The target is an unannotated protein from Streptomyces sp. GC420.

Target sequence: MLCIHIGSGTKTPQTSPDANDAVAATIIFCNSIASMTDYMLSGVLARYPRMKMMYAECQIGWIPYLLERIDDVWDTHRGWSHSQVLCPEPPSTYYHQSIYSCFFKDNVGVQLIDKIGQDKVMFETDYPHQDGTFPHSRRSAAEQFGHLEKNLIKKIARGNAISLFGLDLAP

Starting minibinder sequence: GDLRVIKEGGILFIFVNIEKVSREEVLEVIDKYLDDDDIKNFIVVLEDSDGDDDFFSDEAARRFVKFFLSFL

A model of the two together, with the target as the first chain:
């Protein structure tokens, strides 16, 4: 299921039957884009205020454009789509309130981190799938975001996960 | 499995395969637990994976939750 199937045989855009195998691997994040778009426009995150979402393994560099585009569509096409009936606020509002993302290799995302939200991103060390540590996780982290301010590095590596629990658990 | 639920630490974790689990299915799970006073938050963990990888096994999900909560 991986290449054509990384992109989902049902939901991910299909390319030519003779496409390079790297095509599917490159565009795997399209399913995350579609999912995040759906949840932001659905109004679910307004109706379920205790619900938080964490997108694993999807990278982060695409998020700023999605947020700009989704709000534009939400407003510009409101007449035929009835977008504002189900989704009473600009959809990016729900991203900022309730959606978090991980990255393991995304230099563009690090450059755009202020638009993505410094509190919204976590560096992923493969915790869900790990029998051990990535051999190069510390080196990859240093290369991608070691130049940032110390407090921001701490947030990305660990602090944002802790803050998510602390904020949600406080009365 | 395509969807897995773990209740731990005042949180209901819902692990979903993006390609196989609809928003309606996620909400059905949340709705079952809305009246559970022990649950303060719902965290939906979304991943695009190619079938039955270890992330969605009971063991892998419990390890993720235990590790994640160890920093609280």
């Amino acid at each position: 299921m991986l290449c054509i199937h990384i992109g989902s045989g049902t939901k991910t855009p299909q390319t030519s039957p003779d496409a390079n195998d790297a095509v599917a691997a490159t565009i795997i994040f399209c399913n995350s884009i579609a999912s995040m778009t759906d949840y932001m426009l659905s109004g679910v995150l307004a109706r379920y205020p205790r619900m938080k979402m964490m997108y694993a393994e999807c990278q982060i560099g695409w998020i700023p454009y999605l947020l700009e585009r989704i709000d534009d569509v939400w407003d510009t096409h409101r007449g035929w789509s009835h977008s504002q009936v189900l989704c009473p606020e600009p959809p990016s509002t729900y991203y900022h309130q309730s959606i978090y993302s991980c990255f393991f290799k995304d230099n563009v995302g690090v450059q755009l981190i202020d638009k993505i939200g410094q509190d919204k991103v976590m560096f992923e060390t493969d915790y869900p799938h790990q029998d051990g540590t990535f051999p190069h996780s510390r080196r990859s982290a240093a290369e991608q975001f070691g130049h940032l301010e110390k407090n921001l590095i701490k947030k990305i590596a660990r602090g944002n996960a802790i803050s998510l629990f602390g904020l949600d658990l406080a009365p | 499995g395509d969807l897995r639920v773990i209740k731990e630490g005042g949180i209901l974790f819902i692990f979903v395969n993006i390609e196989k689990v609809s928003r309606e299915e996620v909400l059905e799970v949340i709705d079952k637990y809305l009246d559970d006073d022990d649950i303060k938050n719902f965290i939906v963990v979304l991943e695009d994976s190619d079938g039955d990888d270890d992330f969605f096994s009971d063991e892998a999900a419990r390890r993720f939750v235990k590790f994640f909560l160890s920093f609280l």

All structures and binding outcomes described here are computed predictions, not measurements.

## Trial 1: G9I, D31L, R63Y

With G9I, D31L and R63Y, interaction with the target is predicted to be strongly disfavoured. In the starting binder, D31 on helix 1 hydrogen-bonds to target Y48 and rests against it, while G9 and R63 contribute little contact. Leucine cannot make that bond, a plausible cost, but the variant cannot be placed reliably enough to tell. The starting design remains the running best.

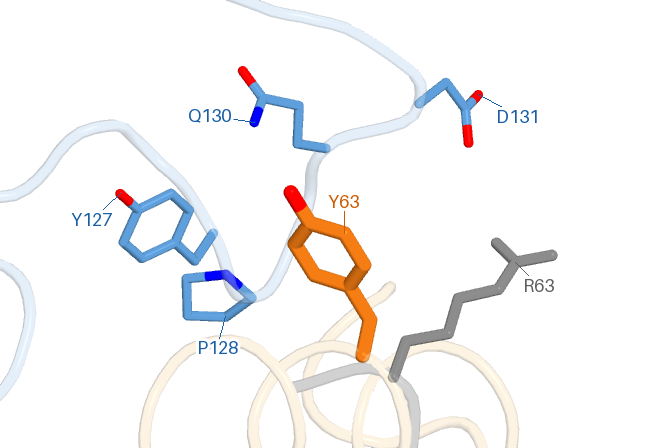
R63Y overlaid on the earlier pose, with the old side chain gray, the new one orange, and target Y127, P128, Q130 and D131 blue. The close-ups each come from a single predicted structure, whose polar contacts are dashed; some don't hold up in repeat predictions, and the text doesn't count them.

## Trial 2: E19R, F68Y, F71N

For the E19R, F68Y and F71N variant, predicted binding stays about the same. Binder loop residue 19 trades its hydrogen bond to target N31 for one to T12. On helix 2, Y68 adds contact with target M54, while the smaller N71 only grazes target R158 and I162. Gains and losses may cancel, and the swaps are not kept.

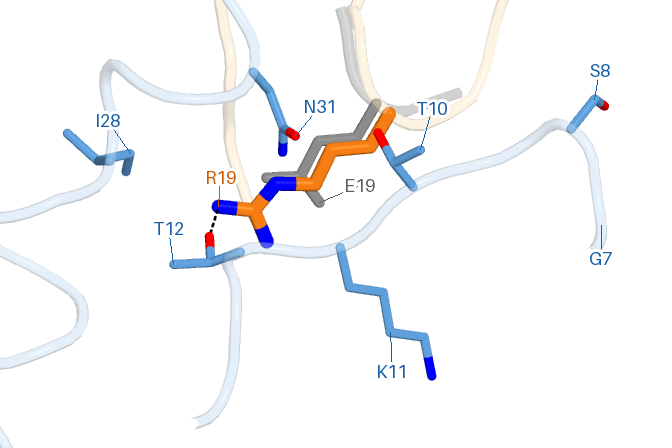
E19R near target T10, K11, T12 and N31.

## Trial 3: I43L, F67N

Together, I43L and F67N appear beneficial to predicted binding. On binder strand 3, L43 keeps isoleucine's contact with target F165 and also reaches K52 and M53. On helix 2, N67 gives up packing against target Y127. Leucine's different branching may fit better beside the target strand, though neither swap is tested alone. This becomes the running best.

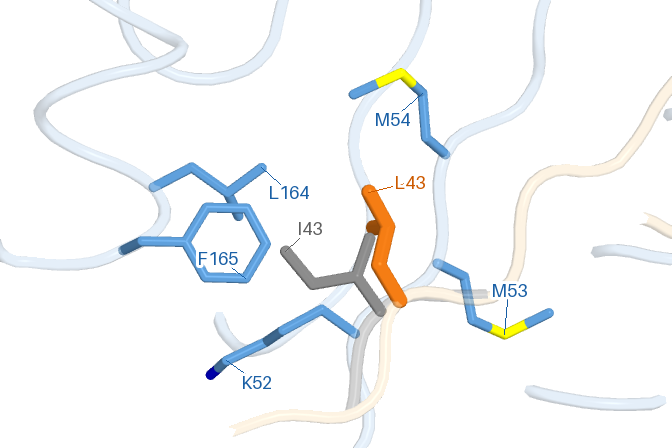
I43L beside target K52, M53 and F165.

## Trial 4: E19R, L46A, F71N

E19R, L46A and F71N, applied to this binder, yield predicted binding comparable to the running best. On strand 3, A46 loses contact with target M53 but retains the backbone hydrogen bonds to target M54 and A56, which need no long side chain. Binder R19 bonds to target T12 but no longer N31, and binder N71 makes only glancing contact. Nothing carries forward.

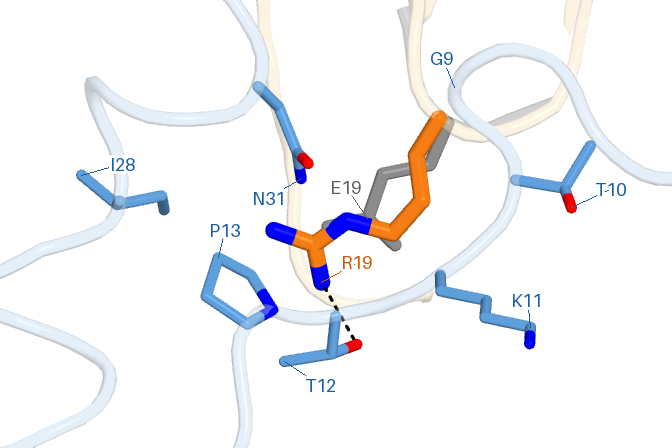
E19R with target T10, T12, I28 and N31.

## Trial 5: E19R, F71N

Think of E19R with F71N as roughly neutral for predicted binding. Again binder R19 holds target T12, and N71 loses the ring's packing against target R158 and A161. Since the previous trial differs only by L46A, shortening that side chain seems to cost little. The running best stands.

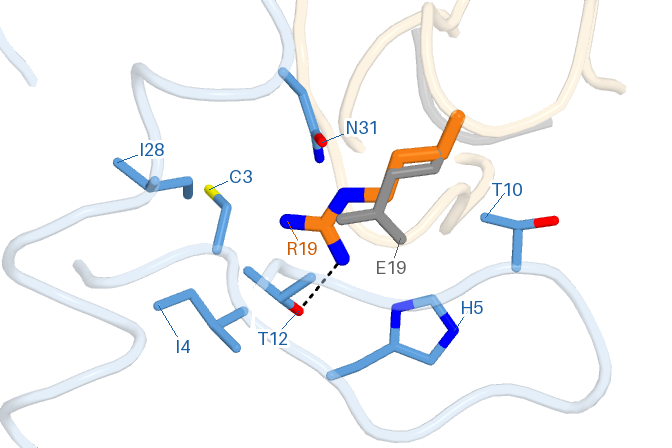
E19R alongside target T10, T12 and N31.

## Trial 6: L27R, A60G, L72I

Introducing L27R, A60G and L72I sharply lowers the binder's predicted affinity. On helix 1, R27 still lies against target V44 and Y48, but brings a positive charge near target R47. The binder's last residue, 72, moves from target I162 to F165, and the pose changes. Charge repulsion may contribute, as may glycine loosening helix 2. All three swaps are dropped.

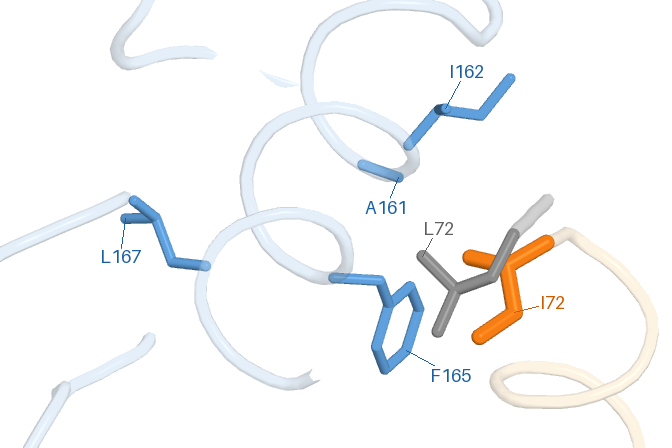
L72I near target I162 and F165.

## Trial 7: D31E, K40R

With D31E and K40R, interaction with the target is expected to be essentially unaffected. Binder E31 preserves both the hydrogen bond and the packing with target Y48, suggesting that a longer acidic side chain serves equally well. Binder loop residue 40 only skims the target, whether lysine or arginine. Neither swap is retained.

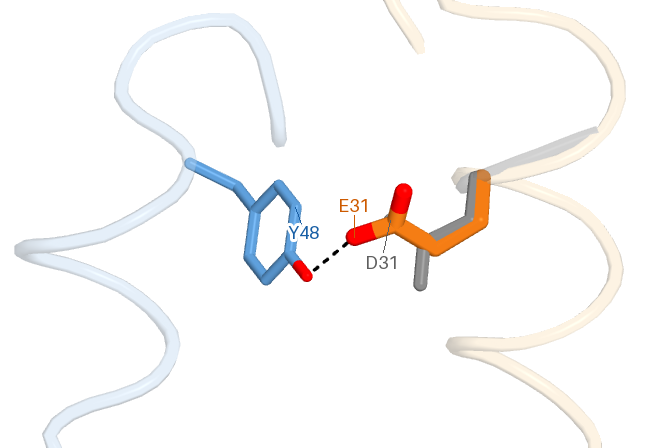
D31E beside target Y48.

## Trial 8: D31H, D48Y, F55K

For the D31H, D48Y and F55K variant, predicted binding deteriorates greatly. In the running best, binder D31 bonds to target Y48, binder D48 bonds to target N31, and binder F55 brushes target H129. Replacing two small acidic side chains with rings may disrupt those bonds, but there is no dependable structure to check. The variant is set aside.

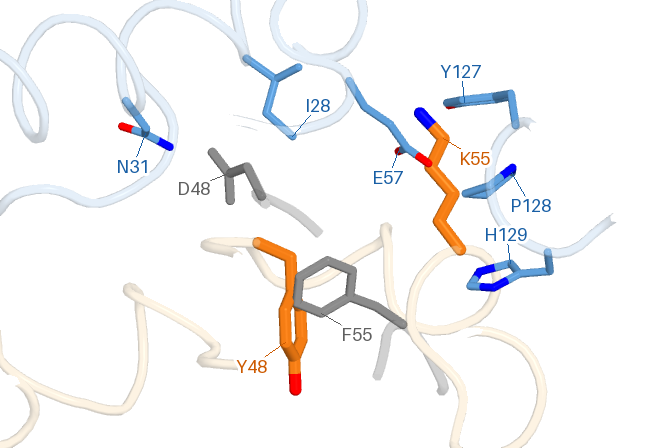
D48Y and F55K overlaid on the earlier pose, near target I28, N31, P128 and H129.

## Trial 9: V44L, L46V, D48F

V44L, L46V and D48F appear highly detrimental to modelled binding. Strand 3 keeps its backbone bonds, with L44 adding contact with target Y39 and V46 losing target M53. In the following loop, F48 touches target I28 but cannot hydrogen-bond to N31, and the binder repositions. Because alanine at 46 lost the same M53 contact harmlessly, the missing bond or the extra bulk at 44 seems a likelier cause. The running best is unchanged.

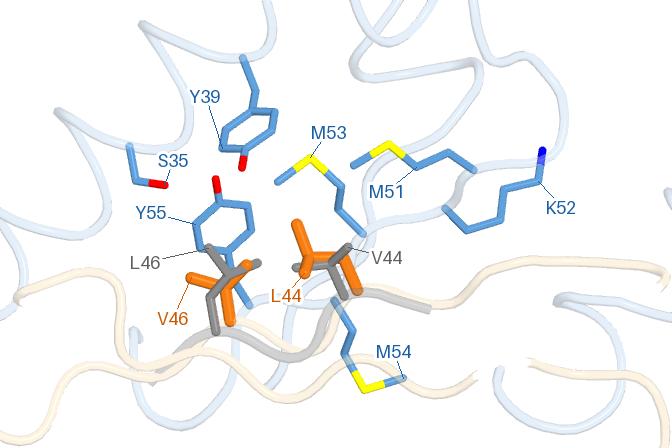
V44L and L46V among target Y39, M51, M53 and Y55.

## Trial 10: E47L, D48N, F56P

E47L, D48N and F56P, applied together, yield a binder predicted to hold the target more tightly. On strand 3, E47L removes a negative charge close to target E57, and both L47 and the loop's P56 now meet target P128. Binder N48 keeps the hydrogen bond to target N31 and adds one to S32, as suits an amide that can both donate and accept. Less repulsion, new packing and the extra bond could each help. All three swaps join the running best.

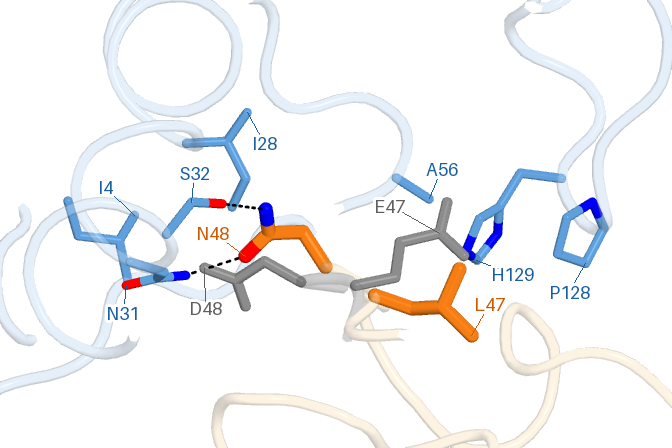
D48N and E47L with target I28, N31, S32 and P128.

## Trial 11: D2N, I39V, A60Q

Think of D2N, I39V and A60Q as an upgrade to predicted binding. Their own contacts do not explain it: binder residue 2 still has no stable partner, 39 keeps its backbone bond to target R50, and 60 still grazes target P128. The pose does adjust, and binder K40 gains a backbone bond to target R50, which may contribute. This variant becomes the running best.

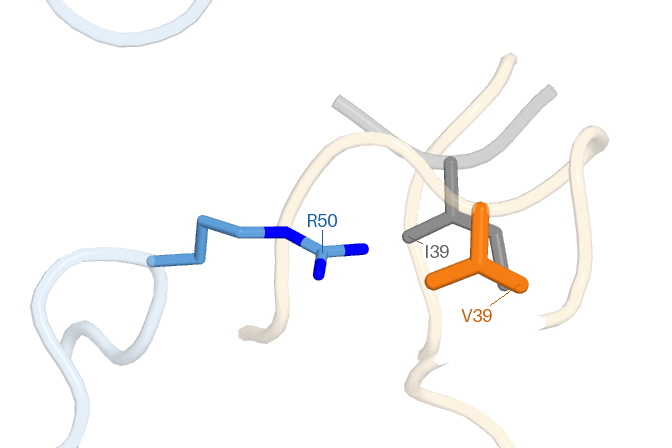
I39V next to target R50.

## Trial 12: E19D, D31Y, L72Q

Introducing E19D, D31Y and L72Q greatly reduces computed affinity. Binder D19 retains the bond to target N31, but binder Y31 loses hold of target Y48, and polar Q72 scarcely reaches target F165, where leucine packed. Either loss could matter, and the swaps are discarded.

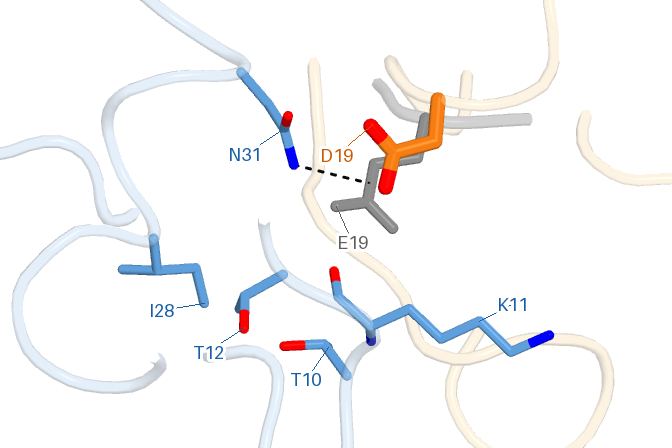
E19D near target K11 and N31.

## Trial 13: R23N, V39N, L46Y

With R23N, V39N and L46Y, interaction is predicted to be heavily disfavoured. Binder R23 on helix 1 had formed a salt bridge with target D38, which neutral asparagine cannot reproduce. Tyrosine at 46 might also crowd target M53 and Y55, while residue 39 had bonded through its backbone. These remain guesses because the variant's placement is uncertain. The running best stays.

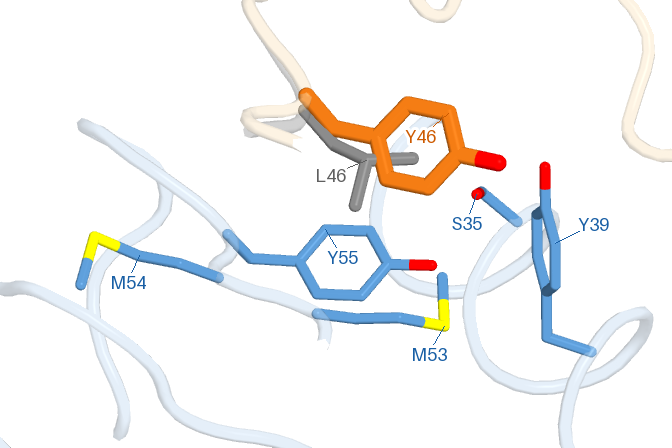
L46Y overlaid on the earlier pose, among target S35, Y39, M53 and Y55.

## Trial 14: R63K, F68L

For the R63K and F68L variant, predicted binding weakens. Binder K63 loses arginine's packing against target Y127. L68 keeps contact with target F165 but not with M54 and A161, which the phenylalanine also covered. Both swaps shrink side chains on helix 2, probably leaving its contact face less filled. Neither is kept.

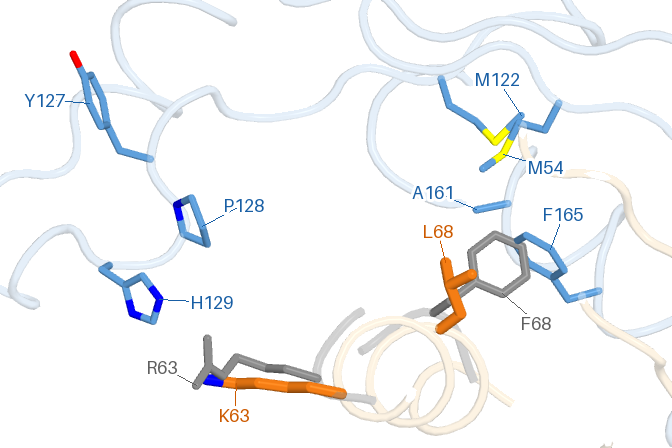
F68L and R63K with target M54, Y127, A161 and F165.

## Trial 15: R23S, D31T, F71Y

R23S, D31T and F71Y appear very damaging to predicted binding. Binder S23 replaces the salt bridge to target D38 with a hydrogen bond and no longer reaches target S42 or V44. Binder T31 loses the bond to target Y48, while Y71 moves from target R158 to I162. Binder L27 and I30 also lose contacts, suggesting that helix 1 as a whole sits less snugly. These swaps are not adopted.

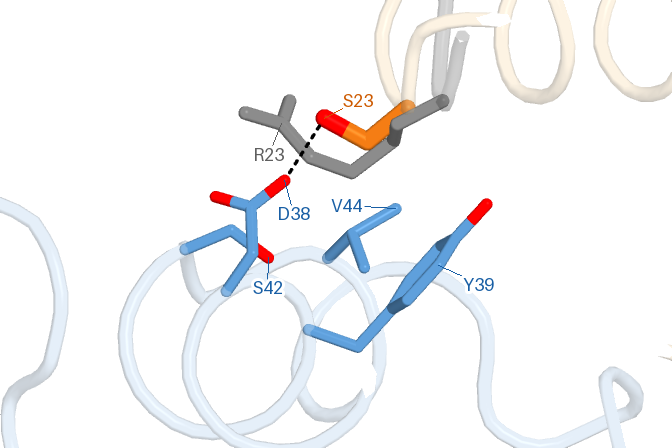
R23S facing target D38, Y39, S42 and V44.

## The resulting design

The overall best comes from trial 11 and carries D2N, I39V, I43L, E47L, D48N, F56P, A60Q and F67N. It is predicted to bind far better than the start, with a confidently modelled interface.

Final sequence: GNLRVIKEGGILFIFVNIEKVSREEVLEVIDKYLDDDDVKNFLVVLLNSDGDDDFPSDEQARRFVKNFLSFL

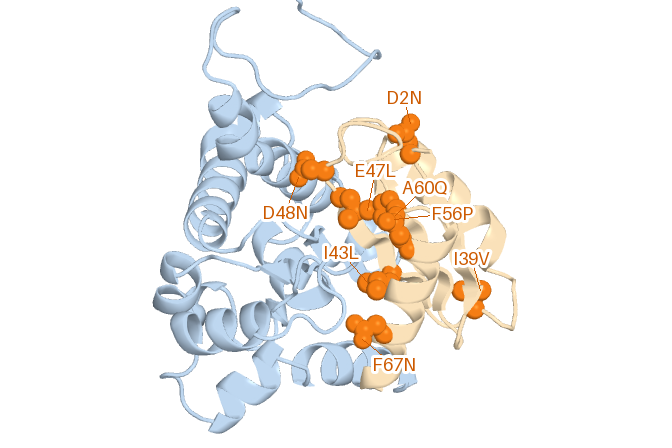
The final complex, with the target pale blue, the binder pale orange and side chains that differ from the start as orange spheres.

## What this target wants

The predictions favour a binder strand whose F42, V44 and L46 pair through the backbone with target residues 50 to 56. On helix 1, they favour arginine at 23 for target D38, a hydrophobic residue at 27, and aspartate or glutamate at 31 for target Y48. Helix 2 does best with an aromatic ring at 68 against target M54, A161 and F165, alongside arginine at 63. The better designs also bring leucine at 43, an uncharged residue at 47 and a small hydrogen-bonding side chain at 48, while binder positions 19 and 71 tolerate some change.

Because swaps come in groups, these preferences are inferences. With that caution, the predictions argue against positive charge at binder position 27, shortening 23 or 68, losing the acid at 31, placing aromatic rings at 46 or 48, and replacing leucine at 72.